Client: The target is a DUF4936 domain-containing protein from Aquitalea: MISDFALLQSLQTIEESQPMSCELYVYYKICPEQAPLLLPRLRQMQAGLSAHGVQASLLCRQDEAQQDGLHTWMEVYRQVSDARMFTRQLQQALCDCGLDQVLTARHAEWFVPVAGEERQSRRRE

The starting nanobody, numbered sequentially, is: EVQLVESGGGLVQAGGSLRLSCVASGIDVDKNFLAWYRQPPGNERDWVATIVKKYIDYADSVKGRFTVSRDNAKNTLYLQMNSLEPEDTATYYCWDLNSRIWGQGTLVTVSS

Predicted complex (target, then binder):
């Protein structure tokens, strides 16, 4: 289970490297009954976050429900210029709409453009 | 222990109104992620509405006709249903997403 703490640890690695535009990918499992409740809240949360210049989208993995009845959803945030600030904004947004209490198994991975720097991440498998 | 108890269902003529109640224990209705669902006869459960904190969302099929509210002192969630149609006939459930507990349901029958 990835928590907000794991997200913050990923950010510390990025900040030590370079000040560059980043992308955040957050994924988790959703049962079909949860989808109608979560979707409006997630879309409104992402709309609010996009007002800060971040491009947000919400995806699901195609055909995954065949395996265990659960769907994988992925939040994508692009053009993040200040990863530490965005992490705080995302956490506050989750809390404001109650999603922090129900999306507790969020897996988060930070990426940067392939432009000459790579990070070693020991927290992902 | 989380319990949700729906009441207020019954038989009503098309165009009529009905108010459903969901009394909760073991949770706090002003903090939890709560929803109304309905299951038409012989069909799957369909989402109707959600309330969490100050946010309320409705399914398109009920928007403008149904209103969700709550009474924090009584720890009760309400569904006010107006302009009822025969297609609204279903067993109505409240659901707490945080605990994933369902109520037992209350039957609403809308006659033409």
């Amino acid at each position: 289970m990835i928590s907000d703490f794991a997200l913050l640890q990923s950010l510390q690695t990025i900040e030590e490297s370079q000040p560059m535009s980043c992308e955040l990918y957050v994924y988790y499992k959703i049962c079909p009954e949860q989808a109608p409740l979560l979707l409006p809240r997630l879309r409104q949360m992402q709309a609010g976050l996009s007002a800060h210049g971040v491009q947000a989208s919400l995806l699901c993995r195609q055909d995954e429900a065949q395996q265990d009845g659960l769907h994988t959803w992925m939040e994508v945030y692009r053009q993040v210029s200040d990863a530490r600030m965005f992490t705080r904004q995302l956490q506050q947004a989750l809390c404001d709409c109650g999603l922090d209490q129900v999306l507790t198994a969020r897996h988060a991975e930070w990426f940067v453009p392939v432009a000459g720097e790579e990070r070693q991440s020991r927290r992902r498998e | 222990e989380v319990q949700l108890v729906e009441s207020g269902g019954g038989l009503v003529q098309a165009g009529g109104s009905l108010r459903l109640s969901c009394v909760a224990s073991g949770i706090d209705v002003d903090k939890n992620f709560l929803a109304w669902y309905r299951q038409p006869p012989g069909n799957e459960r369909d989402w109707v509405a959600t309330i969490v904190k100050k946010y309320i969302d409705y399914a398109d099929s009920v928007k403008g006709r149904f209103t969700v509210s709550r009474d924090n002192a009584k720890n009760t969630l309400y569904l006010q249903m107006n302009s009822l149609e025969p297609e609204d006939t279903a067993t109505y459930y409240c659901w707490d997403l945080n605990s994933r507990i369902w109520g037992q349901g209350t039957l609403v029958t809308v006659s033409s």

Consultant: Every structure and outcome here comes from computational prediction rather than laboratory measurement.

Client: The binder's Phe33, in CDR1, rests against the target's Leu37, Leu38, Arg41, Leu99 and Val102. Is binding up, down or flat after F33E?

Consultant: Predicted to be far down, with no reliable placement on the target. A charged carboxylate probably suits this largely nonpolar patch poorly.

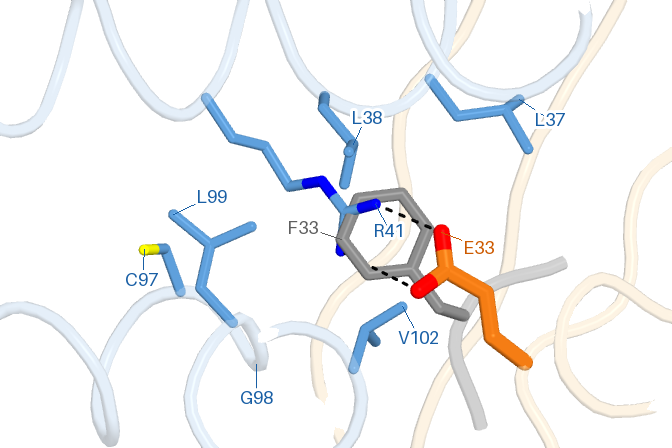
F33E near the target's Leu37, Leu38 and Val102, with the old side chain gray, the new one orange and target residues blue. Dashes in these pictures mark polar contacts in a single prediction; a bond that most other predictions lack is treated as absent in the text.

Client: Our CDR2 Tyr55 lies against the target's Arg41 and Cys97. Following Y55R, how does the binder compare with the starting design?

Consultant: It is predicted to bind much worse, and its position is uncertain. A positive charge beside the target's Arg41 is a likely cause.

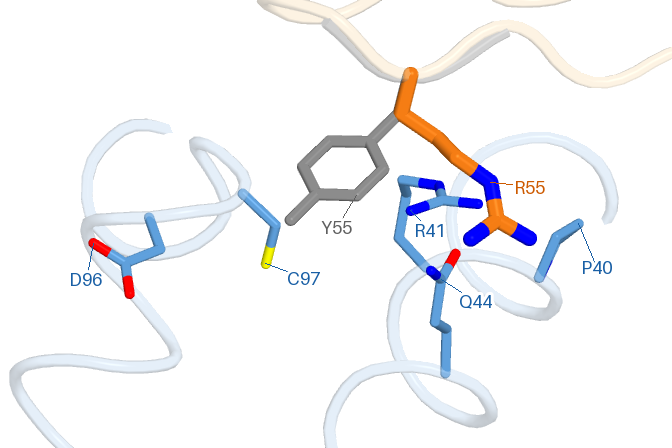
Y55R laid onto the earlier design's pose, near the target's Arg41, Gln44 and Cys97.

Client: Back at our Phe33 and its nonpolar patch, would binding stay the same with only F33H?

Consultant: No, a sharp decrease is predicted, without a dependable pose. Histidine keeps a ring, but is probably too polar for those leucines.

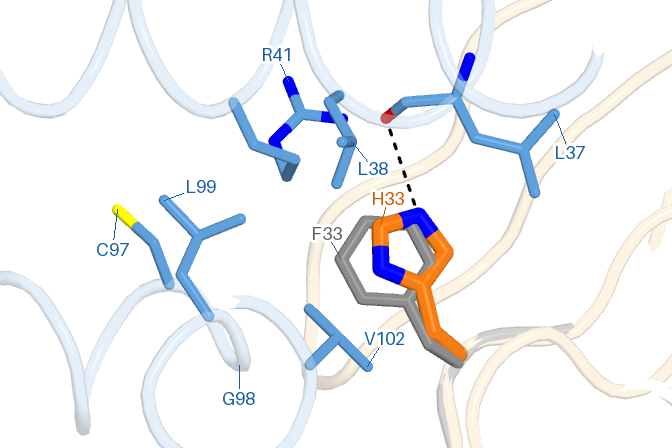
F33H with the target's Leu37, Leu38, Leu99 and Val102.

Client: Our CDR2 Lys53 hydrogen-bonds to the backbone of the target's Cys95 and touches its Gly98. What is the effect of K53I?

Consultant: Very unfavourable in the prediction, which finds no convincing pose. The cause is unclear, though isoleucine branches close to the backbone and may fit this loop badly.

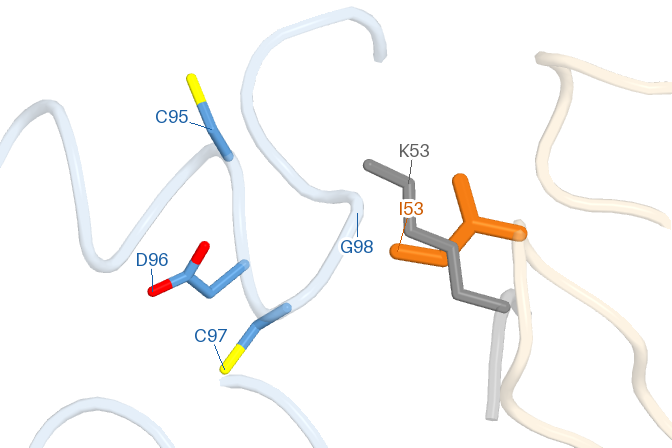
K53I beside the target's Cys95 and Gly98.

Client: Our Ile56, also in CDR2, has no lasting target contact. Is the I56T mutant a weaker or stronger partner?

Consultant: Stronger, by prediction, so it becomes the current lead. Thr56 also stays clear of the target. Our Lys53 gains the target's Cys97 but loses its hydrogen bond to Cys95, and our Thr50 leaves the target's Leu37. These shifts don't explain the gain; the loop may simply sit better.

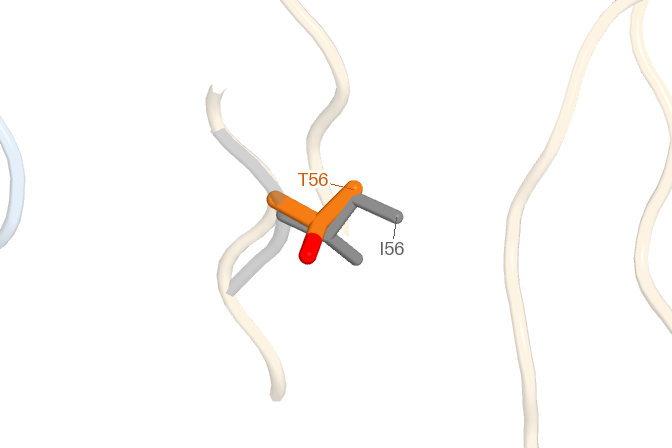
I56T, with no target residue close enough to be drawn.

Client: Our CDR2 Val52 touches the target's Arg41. If we make V52F, do we lose affinity?

Consultant: No, predicted affinity holds, and the current lead stays. Phe52 meets the target's Gly98 instead. Our Phe33 loses the target's Leu37, Leu38 and Leu99, while our Thr50 and Leu97 pick up Leu37 and Leu38 respectively, so the changes may cancel.

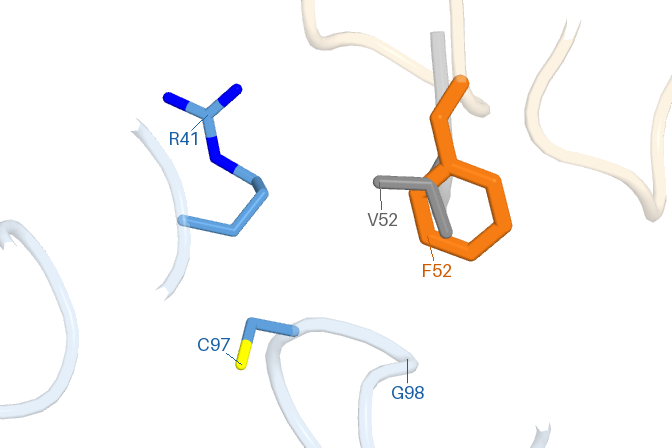
V52F near the target's Arg41, Cys97 and Gly98.

Client: In CDR3, our Trp95 sits against the target's Glu33, Gln34 and Leu37. Up, down or flat after W95Y?

Consultant: Up in the prediction, and this is now the current lead. Tyr95 still touches the target's Gln34 and Leu37 and adds a hydrogen bond to Gln34, although our Asn98 loses its bond to the target's Gln101. A smaller ring with a hydroxyl seems to suit this partly polar spot.

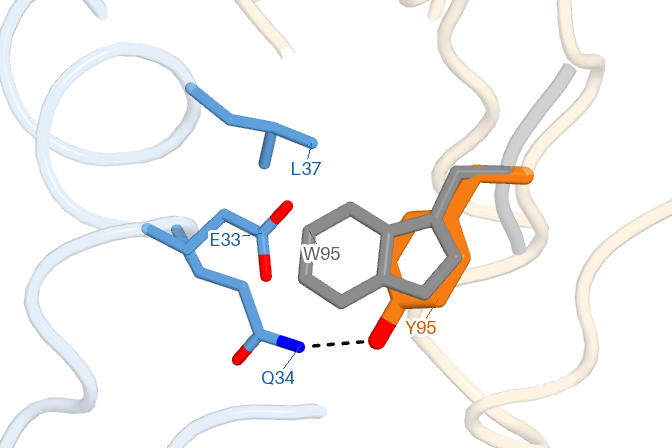
W95Y with the target's Glu33, Gln34 and Leu37.

Client: Our Phe33 covers the nonpolar patch, our Asp57 touches the target's Pro40 and forms a salt bridge with Arg41, and our Leu97 meets the target's Gln34, Leu38 and Val102. How does F33Y+D57N+L97Y compare with the current lead?

Consultant: Predicted binding is much worse, with no trustworthy pose. Removing the salt bridge's negative charge or crowding the patch with tyrosines could be responsible, but the swaps can't be separated.

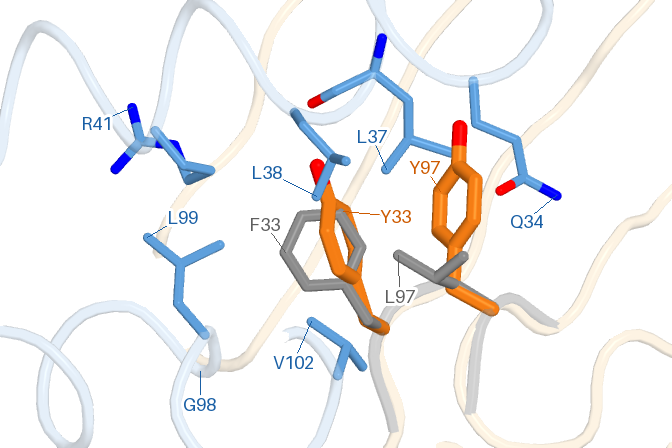
F33Y and L97Y laid onto the earlier design's pose, near the target's Gln34, Leu37, Leu38 and Val102.

Client: Our CDR3 Asn98 only grazes the target's Gln101 and Val102. With N98K alone, would binding remain the same?

Consultant: Yes, it is expected to, so the swap isn't kept. Lys98 is just as peripheral, which probably explains the tolerance. The backbones of our Lys31 and Phe33 gain hydrogen bonds to the target's Gln101, while some packing against its Leu37 and Arg41 goes.

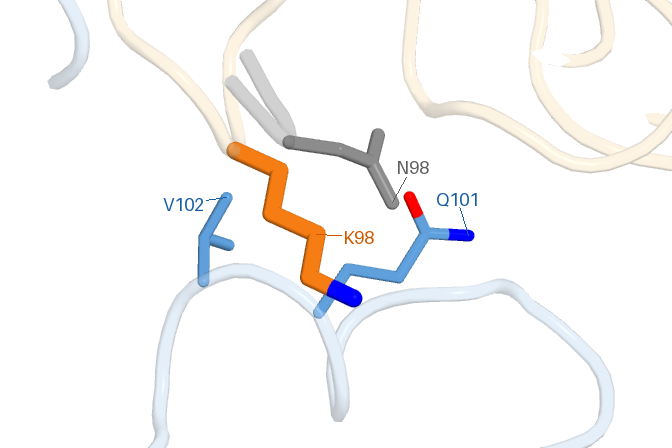
N98K near the target's Gln101 and Val102.

Client: Our Phe33 now touches the target's Leu37, Arg41, Leu99 and Val102. How would you characterise F33S?

Consultant: Strongly unfavourable, as predicted binding falls and no pose is reliable. Small, polar serine presumably leaves the patch uncovered.

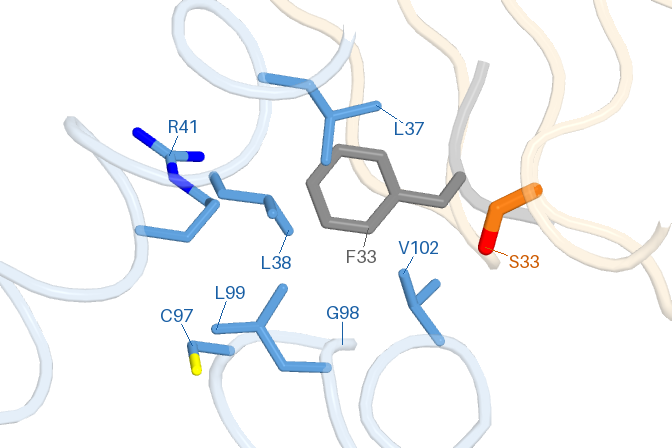
F33S with the target's Leu37, Arg41, Leu99 and Val102.

Client: Our Lys53 currently lies against the target's Cys97 and Gly98. Is the K53L mutant weaker or stronger?

Consultant: Apparently neither, in the prediction, and the current lead stays. Leu53 keeps the target's Gly98, which our Phe33 and Val52 now also reach, and our Arg100 hydrogen-bonds to the target's Gln34. The charge seems dispensable here. Isoleucine's trouble may have been shape, though it was tried in an earlier design.

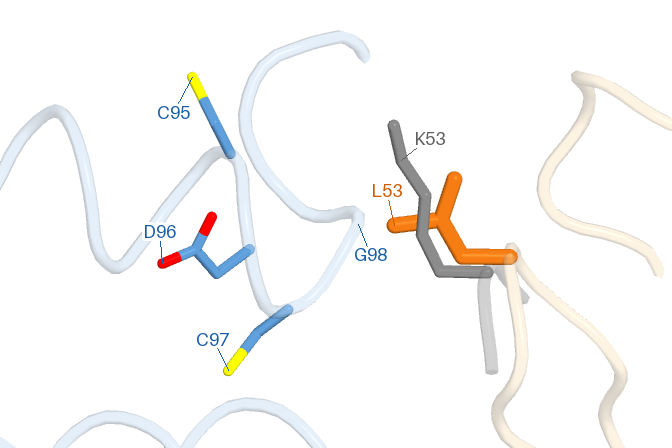
K53L beside the target's Cys97 and Gly98.

Client: Our Tyr55 still touches the target's Arg41 and Cys97. If we make Y55R in the current lead, do we lose affinity?

Consultant: Yes, predicted affinity falls steeply. Arg55 keeps both neighbours, hydrogen-bonds to the target's Gln44 and makes a backbone hydrogen bond with Arg41. But it brings like charges together, and that repulsion probably outweighs the new bonds.

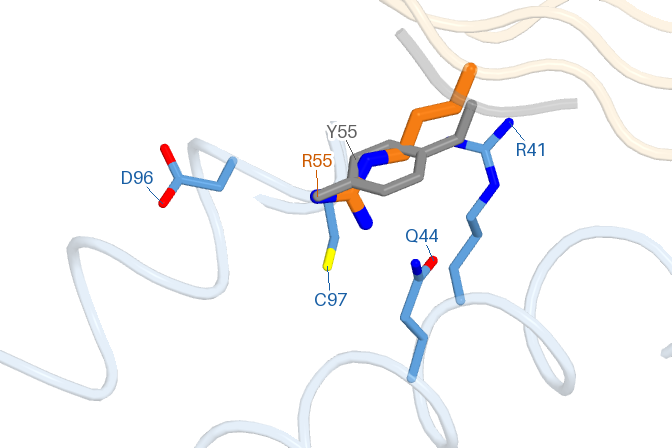
Y55R with the target's Arg41, Gln44 and Cys97.

Client: Our Tyr95 bonds to the target's Gln34 and touches Leu37, our Leu97 meets its Gln34, Leu38 and Val102, and our Arg100 brushes its Gln34 and Val102. Up, down or flat after Y95W+L97F+R100K?

Consultant: Down, by prediction. Our Trp95 and Lys100 reach the target's Cys31, and our Phe97 adds the target's Leu37 and a backbone hydrogen bond with Gln34. Yet Tyr95's hydrogen bond is gone. That fits the earlier preference for tyrosine, though no single swap can be blamed.

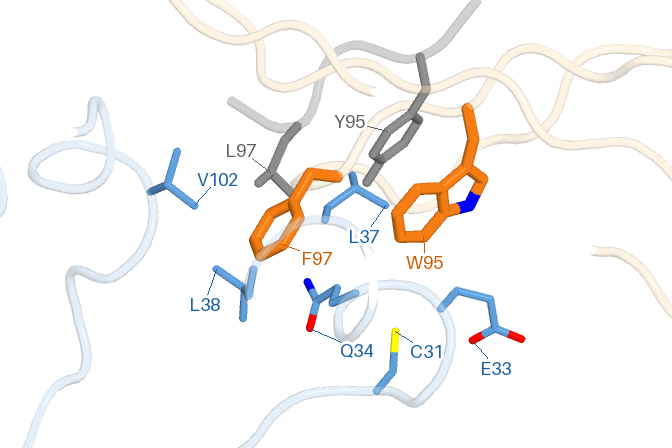
L97F and Y95W with the target's Cys31, Gln34, Leu37 and Leu38.

Client: Our CDR1 Asn32 has no steady contact, our Tyr55 touches the target's Arg41 and Cys97, and our Leu97 touches its Gln34, Leu38 and Val102. Following N32Q+Y55N+L97A, how does the binder compare?

Consultant: It is predicted to bind better and becomes the current lead. Our Asn55 hydrogen-bonds to the target's Arg41 and Asp96 backbone. Our Ala97 trades side-chain packing for a backbone hydrogen bond with the target's Gln34. Our Gln32 just brushes the target's Gln101, which our Lys31 backbone now bonds to. The polar contacts may outweigh the lost packing, but the credit belongs to the set.

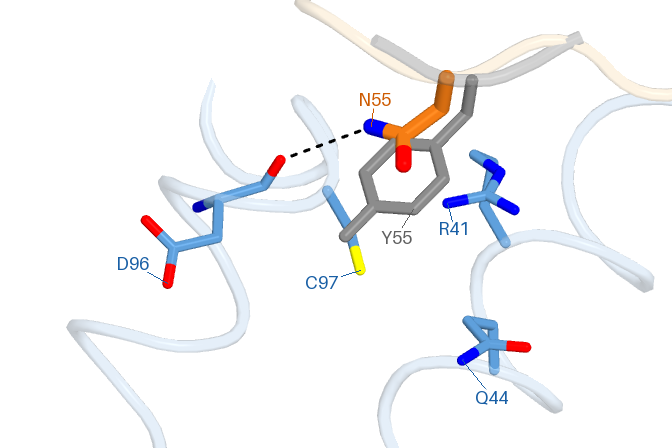
Y55N with the target's Arg41 and Asp96.

Client: Our Asn98 now only skims the target's Gln101. If N98H were the sole difference, would binding stay the same?

Consultant: Yes, the prediction is about level, so we keep Asn98. His98 leans on the target's Gln101 and hydrogen-bonds to its backbone. Contacts lost elsewhere, with the target's Pro40, Arg41 and Gly98, may offset that.

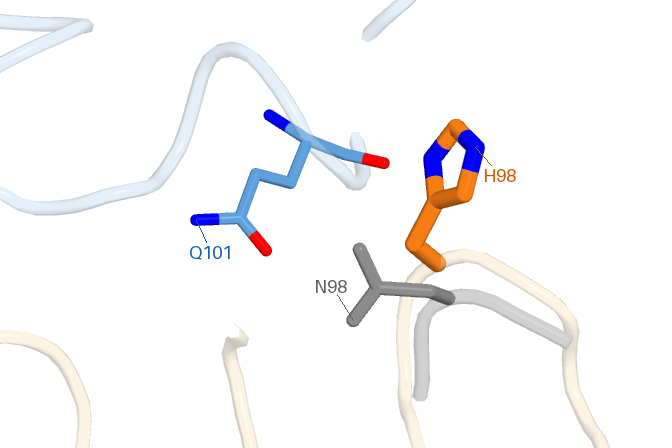
N98H beside the target's Gln101.

Client: In the current lead, our Phe33 touches the target's Leu37, Arg41, Gly98 and Val102. What does F33H do here?

Consultant: It is unfavourable, with predicted binding reduced. His33 retains only the target's Leu37 and Val102, and our Lys31 loses its bond to the target's Gln101. Again, the polar ring seems to cover the patch less well.

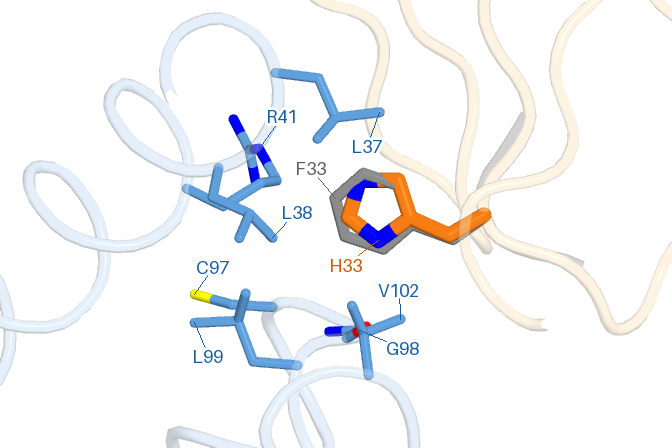
F33H with the target's Leu37, Arg41, Gly98 and Val102.

Client: Our Phe33 has those same contacts, our Tyr95 bonds to the target's Gln34 and touches Leu37, and our Asn98 skims its Gln101. Is F33I+Y95F+N98Y a weaker or stronger partner?

Consultant: Far weaker, the prediction suggests. Our Ile33 keeps only the target's Val102, our Phe95 touches its Glu33 and Leu37 but lacks the hydroxyl for Gln34, and our Tyr98 stays marginal. Our Asn55 also loses the target's Asp96. Poorer coverage and missing hydrogen bonds may both contribute, but no swap is isolated.

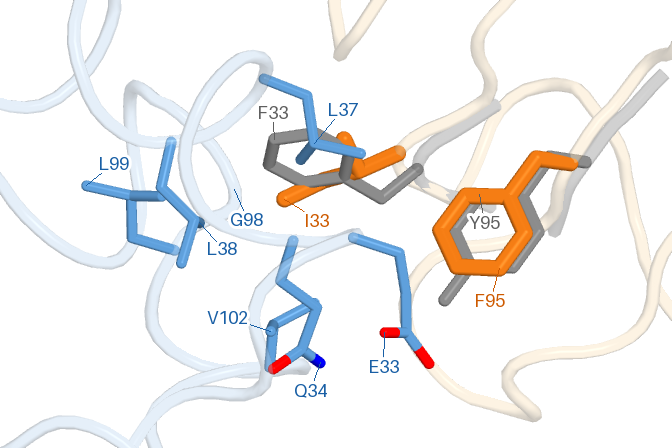
F33I and Y95F with the target's Glu33, Gln34, Leu37 and Val102.

Client: Our CDR2 Asp57 touches the target's Pro40 and forms a salt bridge with Arg41. If we make D57E, do we lose affinity?

Consultant: Yes, predicted affinity falls, although Glu57 keeps both interactions. Our Lys31, Phe33 and Trp47 lose the target's Gln101, Gly98 and Pro40 respectively, so the longer side chain may nudge the binder out of position.

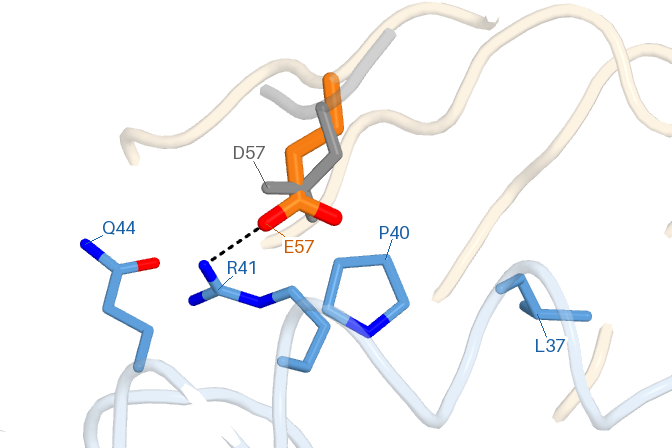
D57E with the target's Pro40 and Arg41.

Client: Which design is best overall?

Consultant: The one carrying N32Q+Y55N+I56T+W95Y+L97A. It is predicted to bind far better than the start, with a confidently modelled interface: EVQLVESGGGLVQAGGSLRLSCVASGIDVDKQFLAWYRQPPGNERDWVATIVKKNTDYADSVKGRFTVSRDNAKNTLYLQMNSLEPEDTATYYCYDANSRIWGQGTLVTVSS

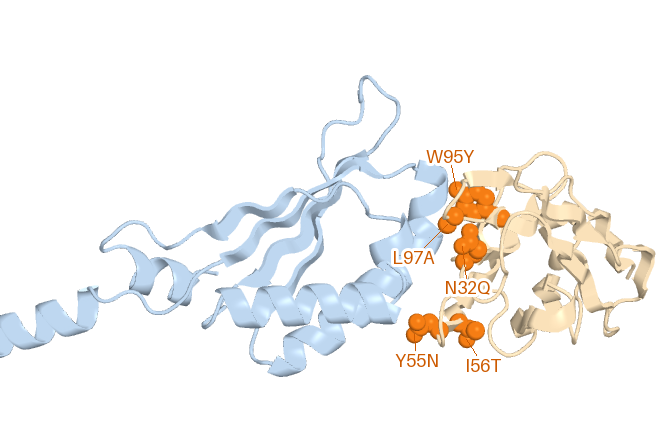
The whole final complex, with the target pale blue, the binder pale orange and side chains that differ from the start as orange spheres.

Client: So what does this target want from a binder?

Consultant: The predictions favor nonpolar cover for a mostly helical patch, with well-fitted polar partners around it. Keep the binder's Phe33 over the target's Leu37, Gly98 and Val102. Beside the target's Arg41, they favor the short, negative Asp57 and an uncharged residue at binder position 55, either tyrosine or, as part of the best combination, asparagine. At binder position 95, they favor tyrosine, which can touch the target's Leu37 while hydrogen-bonding to Gln34.

In the final model, the binder's framework Trp47 covers the target's Pro36, Leu37 and Pro40, while the binder's Tyr37, Arg100 and Trp102 engage the target's Glu33. Threonine is favored at binder position 56 despite making no steady contact, alanine can serve at 97, and 52 and 98 tolerate the single swaps tried.

In the binder, the predictions argue against polar or charged residues at 33, isoleucine at 53, arginine at 55 and the longer glutamate at 57.